Interviewer: The target is the EIIB type-1 domain of the Bacillus subtilis PTS system beta-glucoside-specific EIIBCA component.

Target sequence: MDYDKLSKDILQLVGGEENVQRVIHCMTRLRFNLHDNAKADRSQLEQLPGVMGTNISGEQFQIIIGNDVPKVYQAIVRHSNLSDEK

Starting nanobody, numbered sequentially: EVQLVESGGGLVQPGGSLTLSCAASGFTFSSYFMAWYRQAPGKKRELVAGIDTDGSTFYADSVKGRFTISRDNAKNSVYLQMNSLRAEDTAVYYCAAEQYLNDYGDYEYYWGQGTLVTVSS

Predicted complex (target, then binder):
């Protein structure tokens, strides 16, 4: 899996880095606090190779990736000014 | 004590069907994301299907359209219906439970012991 390409595509499709307040992950998914959830293109995100789906729980925007989520998370941090919150 | 007990594995011909079951105890089942993972010999354990607390389902591309995950909160059970099985589906299948604990990214998860599915003519 090309984690650098996937991370860049994810950042674009969640509305760009400027739309991301915070990103963390658990075992299966990326968990975003976005400034505006409406800017996330869920349909296109769900078509990306390596993305199993998206969900919104409360205000948190989630991207289900599975086992590779730590590597995708680290690629997001590498390609952005977002800090590692944990 | 948390327990996840898988059942339903076995030998099946290509194109066949199989239903896996996972019985859970020792935690509040309805508050956990439930998932099936699989591990083929020499490969990493991979997420195959998941079902969230709100009933939303997620599938790996390799199983989409062939596998269906479901849950029955009254029976503390999660199921995986596997249709159109292929040789590459041969693996040990594991039931897993995950709960997101806080906004700092802490989470809790549990694994079952696994059930073997062999797809061979």
């Amino acid at each position: 899996m090309d984690y650098d390409k996937l991370s860049k595509d994810i950042l674009q499709l969640v509305g760009g880095e400027e739309n991301v307040q915070r990103v963390i992950h658990c075992m299966t998914r990326l968990r975003f606090n976005l400034h505006d959830n409406a800017k996330a293109d869920r349909s296109q995100l769900e078509q990306l190779p390596g993305v199993m789906g998206t969900n919104i729980s409360g205000e948190q925007f989630q991207i289900i990736i599975g086992n590779d989520v730590p590597k995708v998370y680290q690629a997001i941090v590498r390609h952005s000014n977002l800090s590692d919150e944990k | 004590e948390v327990q996840l007990v898988e059942s339903g594995g076995g030998l099946v011909q290509p194109g066949g069907s199989l239903t896996l079951s996972c019985a859970a105890s020792g935690f509040t089942f309805s508050s956990y994301f439930m998932a099936w993972y699989r591990q083929a010999p020499g490969k990493k354990r991979e997420l195959v299907a998941g079902i969230d607390t709100d009933g939303s389902t997620f599938y790996a591309d390799s199983v989409k359209g062939r596998f269906t995950i479901s849950r029955d909160n009254a029976k503390n059970s999660v199921y995986l219906q596997m249709n159109s099985l292929r040789a590459e589906d041969t693996a040990v299948y594991y039931c897993a439970a995950e709960q997101y604990l806080n906004d700092y990214g802490d989470y809790e998860y549990y694994w079952g012991q696994g059930t073997l599915v062999t797809v061979s003519s």

Designer: Every structure and effect on binding here comes from computation, not experiment.

Interviewer: Does Phe33Tyr+Tyr107Ile in the binder damage the interface?

Designer: Yes, predicted binding suffers badly. Originally, Phe33 rests against the target's Thr28, and Tyr107 against its Cys26 and Met27. The variant cannot be placed reliably, so contacts cannot show which change is responsible.

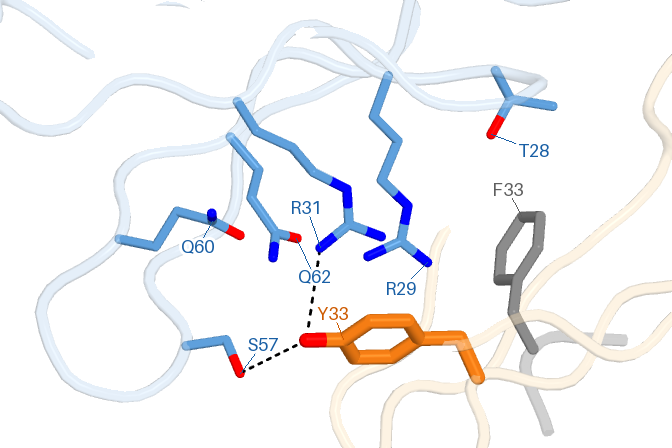
Phe33Tyr near target Thr28, Arg29 and Arg31, with the old side chain gray, the new orange and the target's residues blue. Each close-up shows one of several predicted models, with close polar atoms joined by dashes; some don't hold up in repeat predictions, and the text doesn't count them.

Interviewer: Would you keep Phe58Thr+Tyr104Trp or drop it?

Designer: Drop it; modelled binding is far weaker, with no dependable pose. Phe58 normally covers target Met52, Gly53 and Ile64, while Tyr104 meets target Lys86. Threonine may be too small for that nonpolar patch, though the tryptophan could also contribute.

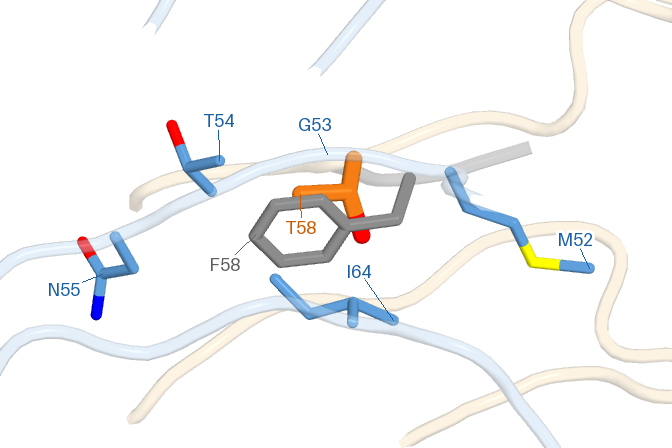
Phe58Thr beside target Met52, Gly53 and Ile64.

Interviewer: Could Asp54Thr+Gly105Trp cost the binder some grip?

Designer: Yes, the predicted grip loosens. Position 54 loses its faint contact with target Asn55. Where glycine only grazed the surface, tryptophan presses against target Arg22, Ile24, Phe32 and Asn33. The binder shifts, perhaps to fit that bulk, and its Asp52 loses a salt bridge to target Arg29.

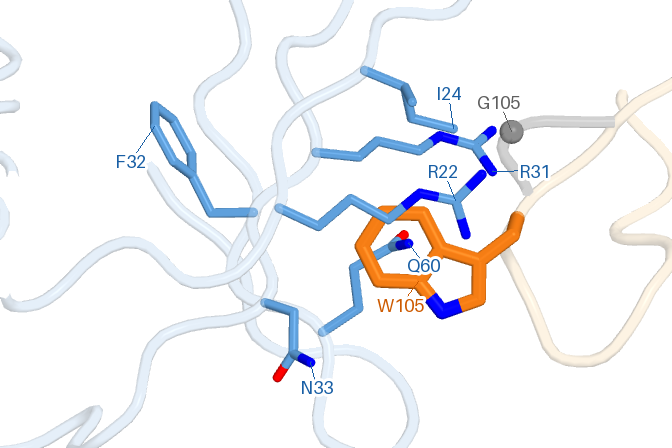
Gly105Trp near target Arg22, Ile24, Phe32 and Asn33, with the old binder overlaid on the new pose.

Interviewer: Does Phe33Asp+Asp103Trp+Tyr107Ile make the binder stick better?

Designer: No, computed binding stays roughly level. Trp103 keeps the backbone hydrogen bond to target Arg22 and adds packing there and on target Phe32, Asn33 and Gln60. However, Asp33 leaves target Thr28 and Ile107 leaves target Met27, so gains and losses may cancel. The starting design remains the template.

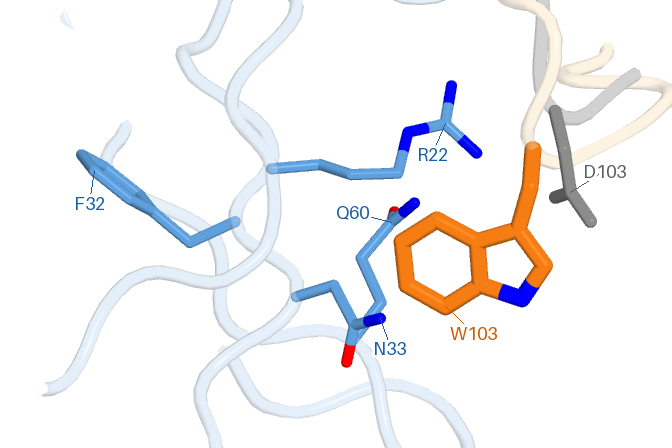
Asp103Trp among target Arg22, Phe32, Asn33 and Gln60.

Interviewer: Does Tyr100Leu+Leu101Tyr+Tyr109Phe harm the interface?

Designer: No, it is predicted to benefit binding, and becomes the template. Leu100 keeps tyrosine's contact with target Arg31 but gives up the target's Ile24 and Gln60. Position 101 still has no stable partner, and Phe109 still meets target Met27. Elsewhere, binder Lys44 gains a salt bridge to target Asp68, and binder Glu98 nestles against target Thr28. The benefit may be indirect, and no single change can claim it.

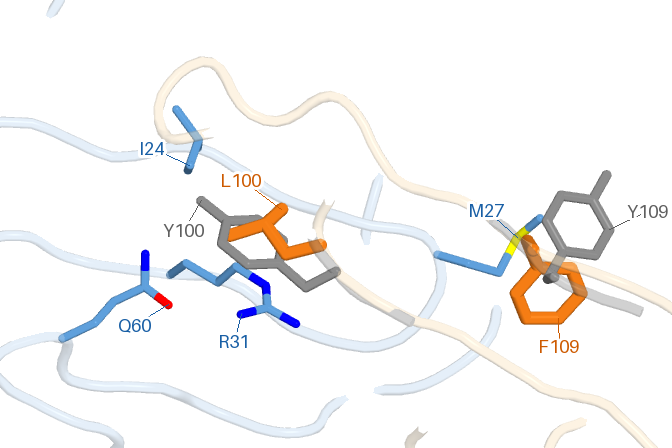
Tyr100Leu+Tyr109Phe with target Ile24, Met27, Arg31 and Gln60.

Interviewer: Would you keep or drop Asn102Asp+Tyr104Asp?

Designer: Keep it as the new template; predicted binding improves. Position 102, previously unengaged, now brushes target Arg22 and Arg31, and position 104 moves from grazing target Arg22 and Ile24 to lying against target Lys86. Acidic side chains plausibly suit these basic neighbors, although neither forms a salt bridge.

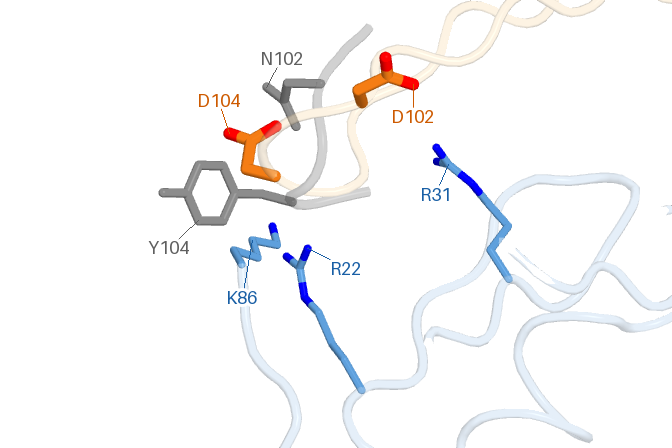
Asn102Asp+Tyr104Asp near target Arg22, Arg31 and Lys86.

Interviewer: Could Asp52Gly+Glu98Gln+Asp102Gln loosen the grip?

Designer: Yes, the modelled grip loosens greatly, and no reliable pose emerges. In the template, Asp52 pairs with target Arg29 and hydrogen-bonds to target Asn55, Glu98 bonds to target Met27 and Thr28, and Asp102 lies near two target arginines. Removing three negative charges probably undermines this polar network, but their effects cannot be separated.

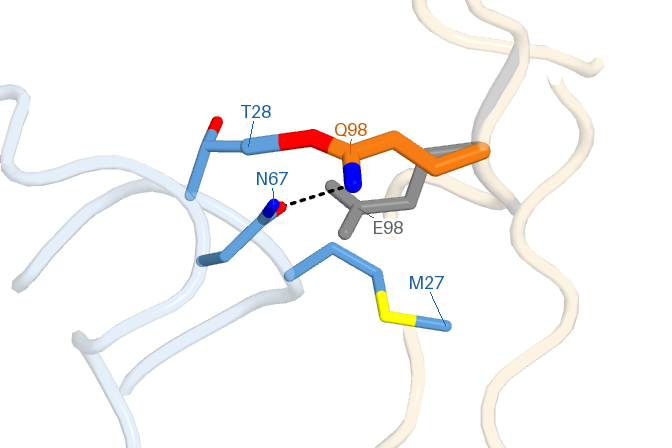
Glu98Gln near target Met27, Thr28 and Asn67, with the old binder overlaid on the new pose.

Interviewer: Does Phe58Tyr+Tyr101Leu+Asp104Tyr help the binder stick?

Designer: No, predicted binding hardly moves, so the template stays. Tyr58 preserves the ring's packing and adds a hydrogen bond to target Asn55. Position 101 loses a backbone bond to target Arg31, possibly offsetting that, while position 104 still touches target Lys86.

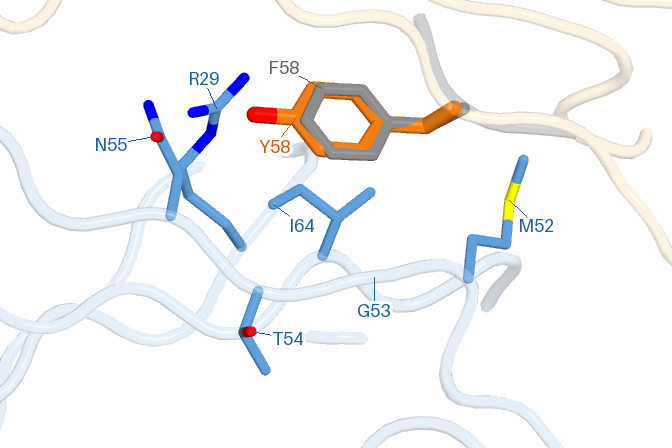
Phe58Tyr beside target Met52, Gly53, Asn55 and Ile64.

Interviewer: Can you tell me whether Asp103Gln+Tyr107Ile damages the interface?

Designer: No damage is predicted; binding holds, and the template is unchanged. Gln103 loses only a glancing contact with target Arg22. Ile107 stays on target Cys26 and trades the target's Met27 for its Arg31, suggesting that this position can manage without an aromatic ring.

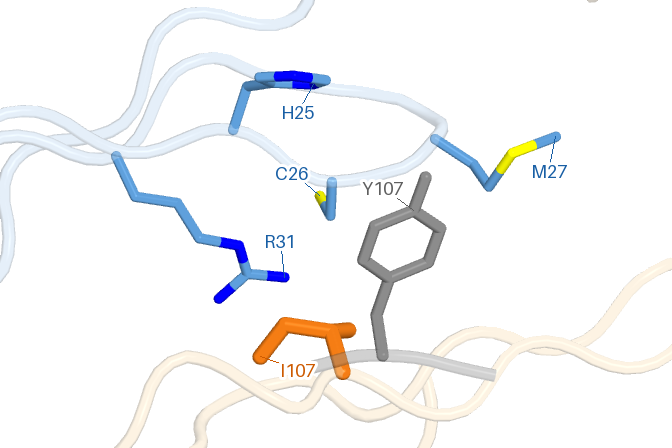
Tyr107Ile with target Cys26, Met27 and Arg31.

Interviewer: Is Leu100Glu+Gly105Thr one to keep or drop?

Designer: Drop it; computed binding suffers. Glu100 forms a salt bridge with target Arg31, replacing leucine's packing against target Cys26, Arg29 and Arg31. Thr105 loses glycine's light contacts, and binder Lys44 loses its bridge to target Asp68. The new charge pairing apparently fails to repay those losses.

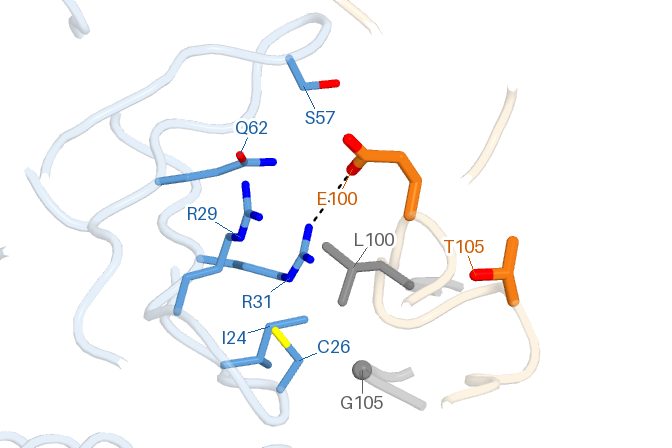
Leu100Glu+Gly105Thr near target Ile24, Cys26, Arg29 and Arg31.

Interviewer: Could Ser30Asp+Thr53Asn weaken the binder's hold?

Designer: No, the predicted hold tightens, making this the template. Neither position steadily touches the target, before or after. Elsewhere, backbone hydrogen bonds appear from binder Arg45 and Leu47 to target Asn67, and from binder Leu100 to target Arg31, though that leucine loses packing. Direct contacts do not explain the gain.

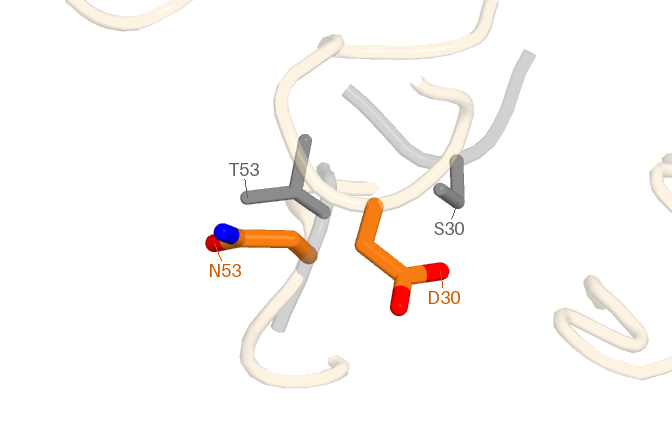
Ser30Asp+Thr53Asn, with no target residue close enough to draw.

Interviewer: In your view, does Leu100Glu+Tyr107Glu make it stick better?

Designer: No, it makes predicted binding far worse. Glu100 adds hydrogen bonds to target Ser57 and Gln62, and Glu107 turns tyrosine's packing against target Arg31 into a salt bridge. Yet binder Phe33 leaves target Thr28, and binder Asp54 loses its hydrogen bond to target Asn55. Stripping water from two carboxylates may cost more than their new bonds return.

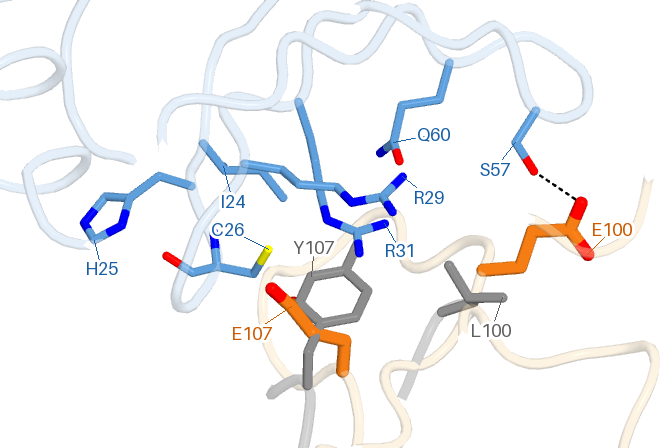
Leu100Glu+Tyr107Glu near target Cys26, Arg31 and Ser57.

Interviewer: Does Asp54Asn+Gln99Glu hurt the interface?

Designer: Yes, binding is expected to suffer. Asp54's hydrogen bond to target Asn55 fades to a slight touch, while position 99 only skims target Arg31 either way. The lost bond is a plausible cause, though the two changes come together.

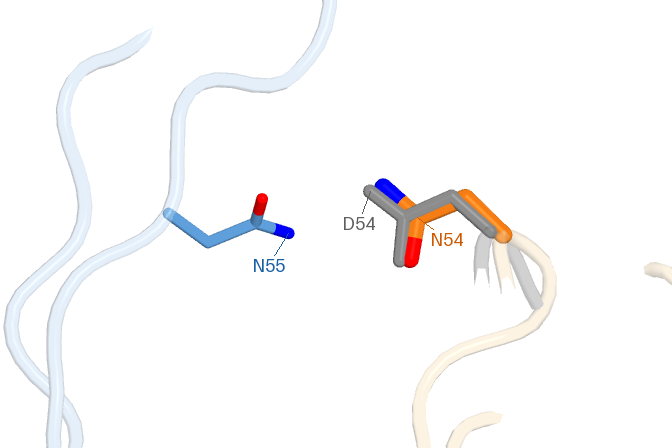
Asp54Asn beside target Asn55.

Interviewer: Would you keep Leu100Pro+Tyr101Leu+Phe109Tyr or drop it?

Designer: Drop it; modelled binding falls sharply. Pro100 touches target Arg31 but loses the backbone bond to it, perhaps because proline lacks an amide hydrogen and constrains the loop. Leu101 loses a faint contact with target Ser57. Tyr109 adds contact with target Cys26 and a hydrogen bond to target Met27's backbone, without rescuing the variant.

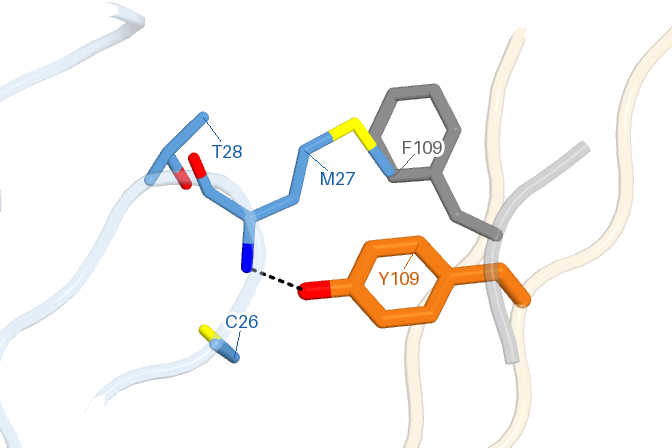
Phe109Tyr with target Cys26, Met27 and Thr28.

Interviewer: Which design comes out best overall?

Designer: The one carrying Ser30Asp+Thr53Asn+Tyr100Leu+Leu101Tyr+Asn102Asp+Tyr104Asp+Tyr109Phe. It is predicted to bind far better than the start, with a confidently modelled interface.

Its sequence: EVQLVESGGGLVQPGGSLTLSCAASGFTFDSYFMAWYRQAPGKKRELVAGIDNDGSTFYADSVKGRFTISRDNAKNSVYLQMNSLRAEDTAVYYCAAEQLYDDDGDYEFYWGQGTLVTVSS

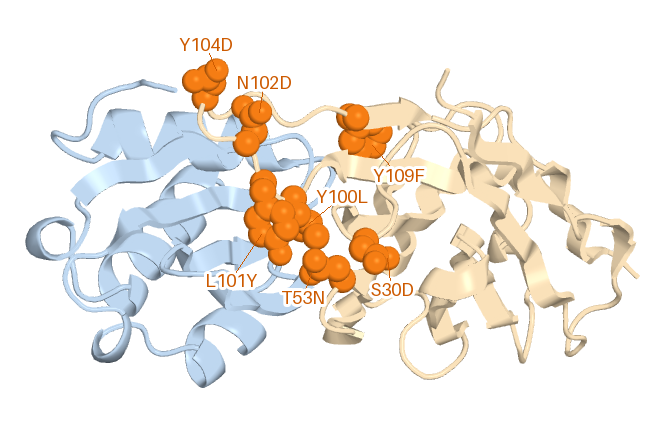
The whole final complex, target pale blue and binder pale orange, with side chains that differ from the start as orange spheres.

Interviewer: What does this target want from a binder?

Designer: The predictions favor nonpolar packing with well-placed acids nearby, though grouped changes make each position's role an inference. On the binder, that means an aromatic ring at 58 over target Met52, Gly53 and Ile64, and hydrophobic side chains at 107 and 109 against target Cys26 and Met27, with Phe33 on target Thr28.

The favored polar links run from binder Asp52 to target Arg29 and Asn55, from binder Asp54 to that same asparagine, and from binder Glu98 to target Met27 and Thr28. The binder's backbone holds target Asn67 through positions 45 and 47, and target Arg31 through Leu100. Aspartates at 102 and 104 seem to suit the basic rim.

The predictions disfavor variants that remove the acids at 52, 54 or 98, shrink 58, enlarge Gly105, or put glutamate or proline at 100. A new salt bridge or hydrogen bond is no assurance of better predicted binding when existing contacts are lost along the way.